# Shaping a minibinder against an archaeal STAS domain

A single phenylalanine stood out on the target, an archaeal STAS domain-containing protein: side chains from the starting minibinder's opening loop, first helix and third helix all converged on its ring.

Target sequence: MRNEDVFIRKTTNYRVWIDETGIGRIRILKRINFKTLASLFEELHGEIKKRINEGKVHIVFYISKSLYEEMSVNAKDFLGFCQSCMGIKFELVLIGL

Starting binder sequence: QSITYEEFRVVERLMLAGKYGRARRAIRALARKYRNDERARRQVRMLERMLRAAEEEDEEEEQ

Modelled complex:
């Protein structure tokens, strides 16, 4: 199988990877604070930049609705800012429960 | 006409390092750069709120 994702981090708390098309993906599996969230984005951004020649960094972020609602205001603001910035292609995906 | 993700990352890195004075100065520089852009001014206010919240969280954790 030559179509596997490139995993940056794979823990019980979250998964961070770059898929075969070069899109960065973050899946939150457990409660997360602002500092951890920001560090995951920094690491993923850096790894994507190593692999693309030009174009915008593209990140898709997955979190359940319940975990999203448990996030601190600061962490929610971080995600909102990513949605509003120029120079990044960012998608926030709220998963069922 | 809005703040770029790269400009945001500068502020974010400073907040992660606990360099809140430097983060505040970086936010002020963005406010001057984008002084004629109402959308960017709203983004600056959001950054200021994020900075204050991060400072308060660190102070509370030290107690």
């Amino acid at each position: 199988m030559r179509n596997e994702d490139v995993f940056i981090r794979k823990t019980t708390n979250y998964r961070v990877w770059i898929d075969e098309t070069g899109i960065g993906r973050i899946r939150i599996l457990k409660r997360i604070n602002f500092k951890t969230l920001a560090s995951l984005f920094e690491e993923l951004h850096g790894e994507i930049k190593k692999r693309i020649n030009e174009g915008k960094v593209h990140i898709v972020f997955y979190i359940s609705k319940s975990l999203y609602e448990e996030m601190s205001v600061n962490a929610k603001d971080f995600l909102g800012f990513c949605q509003s910035c120029m120079g990044i292609k960012f998608e926030l995906v709220l998963i069922g429960l | 006409q809005s703040i770029t993700y790269e400009e945001f990352r500068v502020v974010e890195r400073l907040m992660l390092a606990g360099k809140y004075g430097r983060a505040r100065r970086a936010i002020r520089a963005l406010a001057r750069k984008y002084r004629n852009d109402e959308r960017a001014r709203r983004q600056v206010r959001m950054l200021e709120r994020m900075l204050r919240a991060a400072e308060e969280e660190d102070e509370e954790e030290e107690q």

That residue was target F81. The site also offered the nonpolar F34 and F78, the charged K35, E42 and D77, and a loop running from C85 to I88. Nothing was measured; every structure and outcome here was computed. Each round made a change to the incumbent, the best design up to that point.

## Round 1: R to V at position 9

Binder R9, in the first helix, formed a salt bridge with target E42 and lay against target H45. Bearing valine here, the binder was predicted to bind less strongly, and the change was dropped. No reliable pose emerged, so the lost charge pair was only a plausible cause.

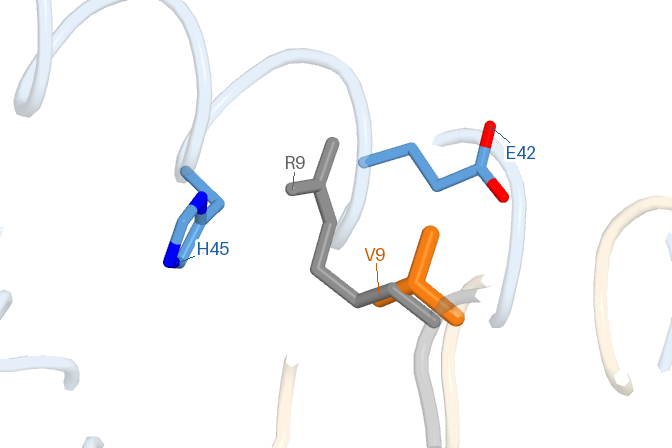
R to V at position 9, with the old side chain gray, the new one orange, and target E42 and H45 blue. Here and below, any dashes link polar atoms that lie close in one sampled model; the discussion ignores those that don't recur across predictions.

## Round 2: E to I at position 12

Binder E12, in the first helix, touched target A38, E42 and F78, bringing two negative charges close together. If tested, the isoleucine variant was expected to come out far ahead, and it became the incumbent. I12 rested against target F34 and F78. The gain probably combined relief from repulsion with a better match to these nonpolar rings.

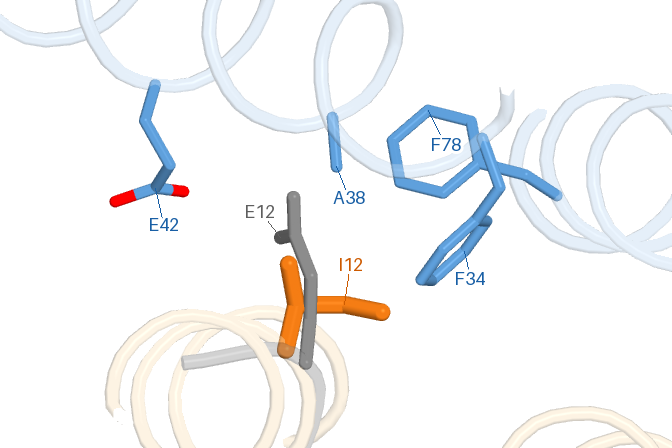
E to I at position 12, with target F34, A38, E42 and F78.

## Round 3: R to H at position 9

In the new incumbent, R9 paired with target E42 and both touched and hydrogen-bonded to target H45. The histidine variant showed a large loss in predicted affinity, so arginine stayed. H9 still met both residues but made neither polar interaction. Like valine, this shorter, mostly neutral side chain probably could not replace arginine's reach and charge.

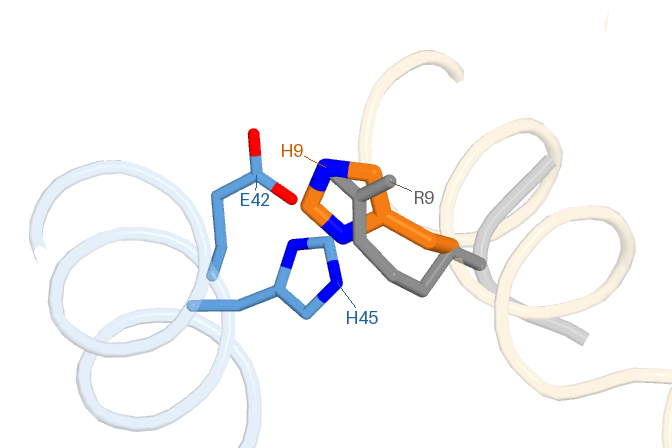
R to H at position 9, with target E42 and H45.

## Round 4: Y to S at position 5

Binder Y5, early in the first helix, nestled against target H45, C85 and I88, with a backbone hydrogen bond to target M86. With serine, the binder was predicted to bind far less strongly, and tyrosine was kept. S5 only grazed target C85, and binder I3 also lost its backbone bond to target M86. The large ring may have steadied this whole end of the interface.

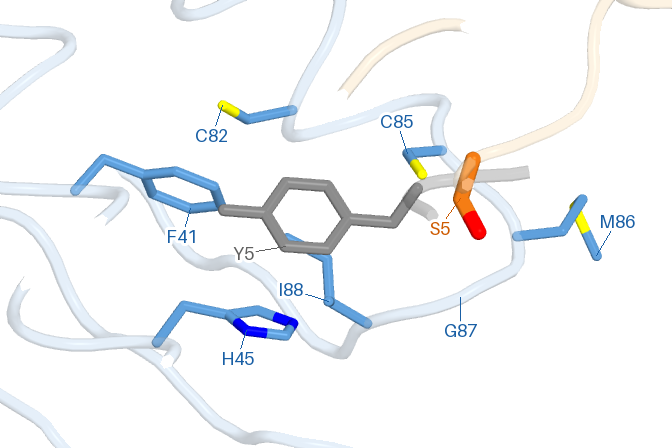
Y to S at position 5, with target H45 and the C85 to I88 loop.

## Round 5: F to N at position 8

Binder F8, in the first helix, sat against target F78 and F81. The asparagine variant was expected to fall far behind the incumbent and was discarded. N8 reached only target F81. A small polar amide was probably a poor partner for this aromatic patch.

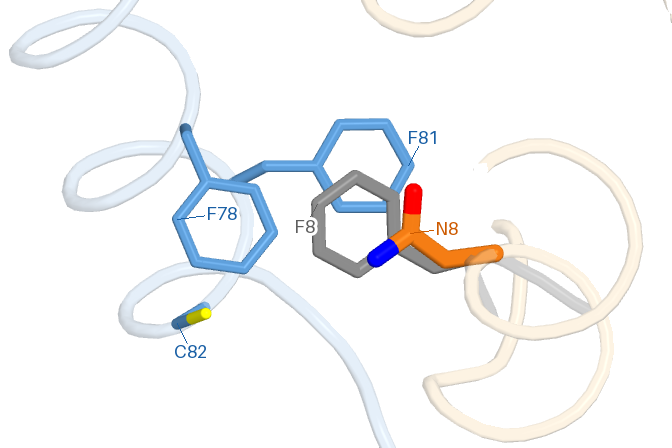
F to N at position 8, with target F78, F81 and C82.

## Round 6: F to A at position 8

The binder ring spanning target F78 and F81 was next replaced by a methyl group. The computed result was a large loss in affinity, and F8 remained. Like asparagine, alanine kept target F81 but missed F78. Since alanine is nonpolar, the shared problem seemed to be the absent ring rather than polarity alone.

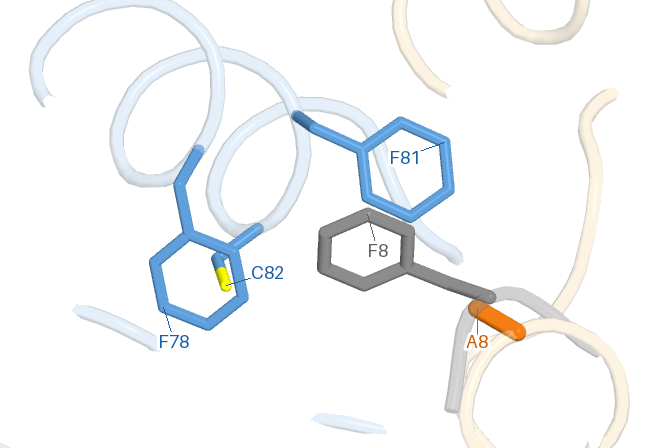
F to A at position 8, with target F78, F81 and C82.

## Round 7: T to Y at position 4

Binder T4, in the opening loop, only brushed target C85 and M86. Bearing tyrosine, the binder was predicted to bind about as strongly, and the change was not adopted. Y4 leaned on target M86, but extra contact at this edge apparently added little.

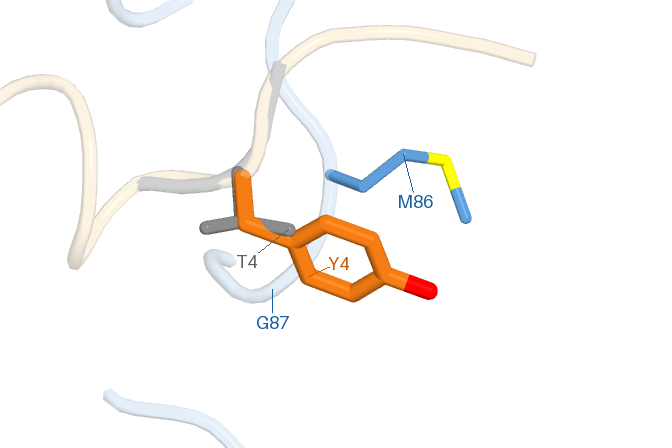
T to Y at position 4, with target M86 and G87.

## Round 8: Y to F at position 5

This change removed the hydroxyl from binder Y5, the residue lying against target H45, C85 and I88. The prediction placed the variant far behind the incumbent, which stood. F5 kept those contacts and its backbone bond to target M86, and added target F41, although binder I3 lost its own bond to M86. The hydroxyl seemed to matter, but the contacts did not clearly explain why.

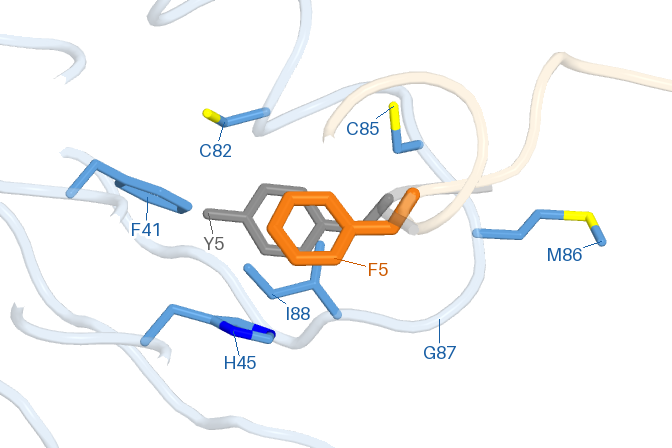
Y to F at position 5, with target F41, H45 and the C85 to I88 loop.

## Round 9: L to I at position 16

Binder L16, in the first helix, touched target K35 and A38. The isoleucine variant suffered a large loss in modelled affinity and was set aside. I16 met target A38, S39 and E42, while the distant binder I3 and Y5 lost their backbone bonds to target M86. Branching nearer the backbone may have shifted how the helix sat.

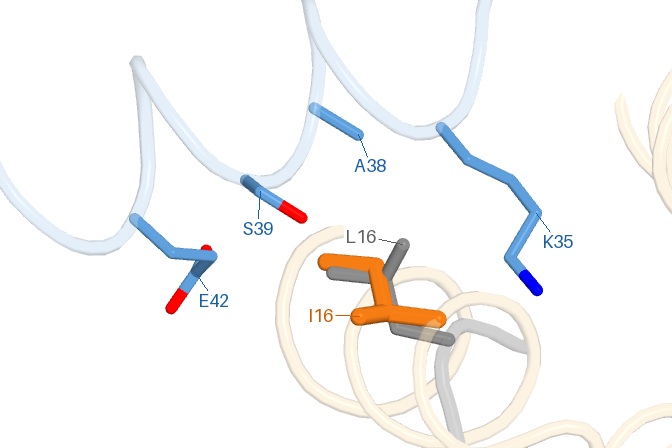
L to I at position 16, with target K35, A38, S39 and E42.

## Round 10: L to F at position 16

The same binder leucine, beside target K35 and A38, was exchanged for an aromatic residue. This binder was predicted to bind much less strongly, so leucine stayed. F16 retained both contacts and added target F34, which left the loss unexplained. Together, the two changes suggested that shape mattered here beyond simple hydrophobicity.

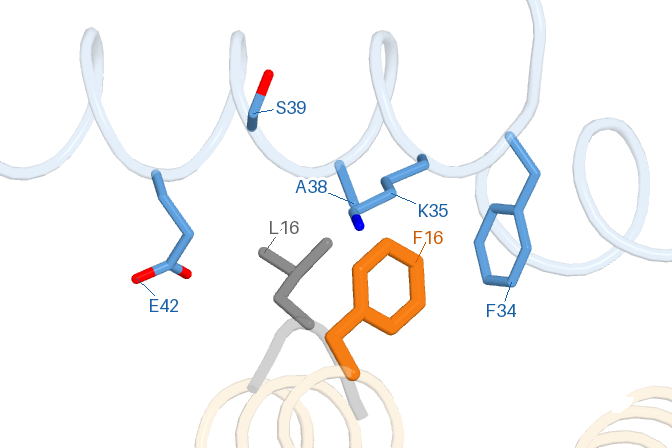
L to F at position 16, with target F34, K35 and A38.

## Round 11: S to Y at position 2

Binder S2, in the opening loop, made glancing contact with target S84, C85 and M86. If tested, the tyrosine variant was expected to finish roughly level with the incumbent, which was retained. Y2 settled against target C85 and M86. As at position 4, covering more of this loop seemed to bring no benefit.

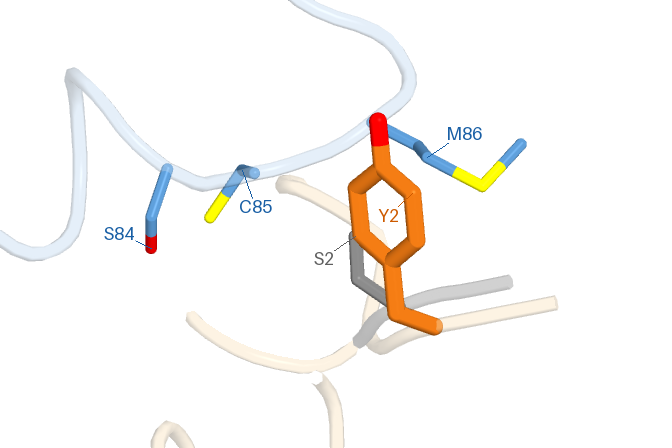
S to Y at position 2, with target S84, C85 and M86.

## Round 12: I to V at position 3

Binder I3, also in the opening loop, touched target F81 and shared a backbone hydrogen bond with target M86. Valine gave a gain in predicted affinity and joined I12 in the incumbent. V3 kept both interactions, and binder S2 gained a hydrogen bond to the backbone of target M86. The smaller side chain perhaps let the loop settle more comfortably.

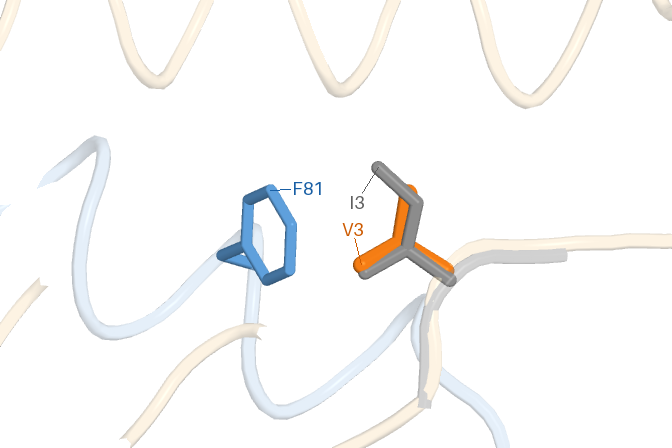
I to V at position 3, with target F81.

## Round 13: F to A at position 8

With V3 in place, binder F8 still bridged target F78 and F81. Bearing alanine, the binder was again predicted to bind far less strongly, and the change was rejected. A8 touched only target F81, and binder I12 lost target F34. The ring appeared necessary in both backgrounds.

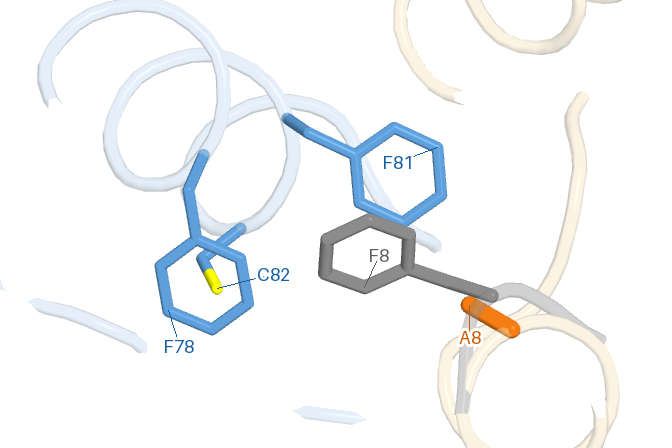
F to A at position 8, with target F78, F81 and C82.

## Round 14: Y to S at position 5

Binder Y5 still contacted target H45, C85 and I88 and bonded to the backbone of target M86. The serine variant was expected to trail the incumbent by a wide margin and was not kept. S5 rested only on target M86, while binder V3 lost its hold on target F81 and M86. Tyrosine again seemed to support the neighboring binder loop.

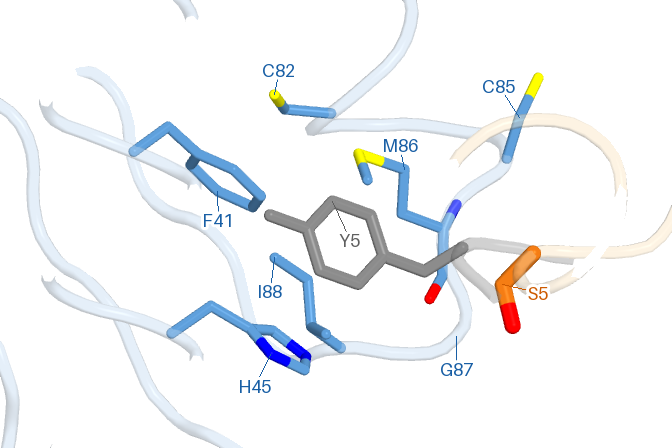
Y to S at position 5, with target H45, C85, M86 and I88.

## Round 15: M to F at position 50

Binder M50, in the third helix, lay among target F34, N74, D77, F78 and F81. Phenylalanine brought a gain in computed affinity and was carried forward. F50 kept all these partners except F81, and its rigid ring probably suited the aromatic surface better than flexible methionine.

Elsewhere, binder Y5 gained contact with target F41 and G87 and a hydrogen bond to target H45, while binder S2, V3 and Y5 lost their bonds to target M86. The gain may therefore have involved a wider adjustment.

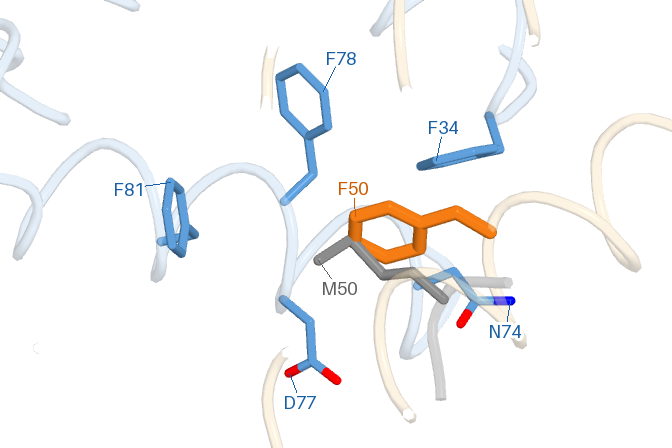
M to F at position 50, with target F34, N74, D77, F78 and F81.

## Round 16: A to G at position 54

Binder A54, in the third helix, rested against target K35. With glycine, the binder was predicted to bind with essentially unchanged strength, and alanine stayed. G54 scarcely reached target K35, suggesting that this small contact contributed little.

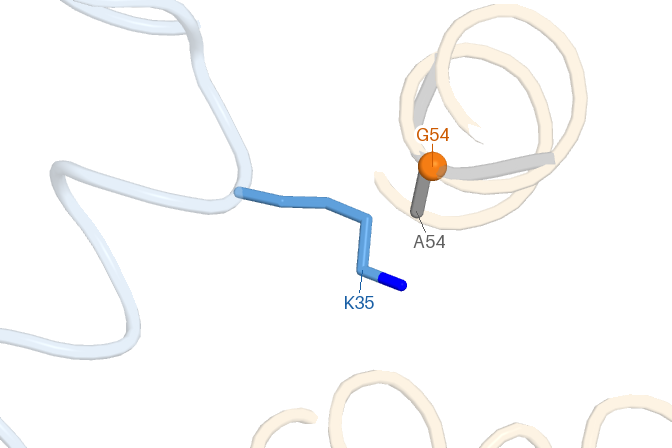
A to G at position 54, with target K35.

## What the predictions favored

The best design carried E to I at position 12, I to V at position 3 and M to F at position 50. It was predicted to bind far better than the start, with a confidently modelled interface.

Final binder sequence: QSVTYEEFRVVIRLMLAGKYGRARRAIRALARKYRNDERARRQVRMLERFLRAAEEEDEEEEQ

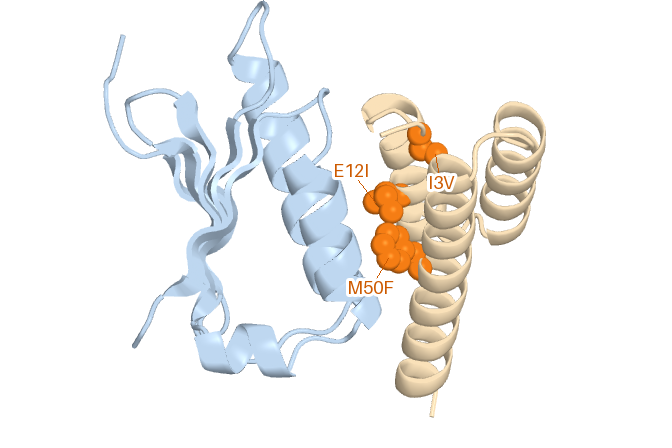
The final complex, with the target pale blue, the binder pale orange and the changed side chains as orange spheres.

The predictions favored nonpolar cover for target F34, F78 and F81, supplied by phenylalanines at binder positions 8 and 50, isoleucine at 12 and a compact valine at 3. Around that core, they favored tyrosine at binder position 5 beside target H45 and the loop, arginine at 9 to pair with target E42, and leucine at 16. Added bulk at binder positions 2 and 4 made little difference, as did trimming position 54, and the backbone bonds to target M86 appeared dispensable.

The features to avoid in the binder were an acid at position 12 facing target E42, a shorter neutral residue at 9, and small side chains at 5 or 8. Even mild-looking changes, phenylalanine at 5 and isoleucine or phenylalanine at 16, carried large predicted costs.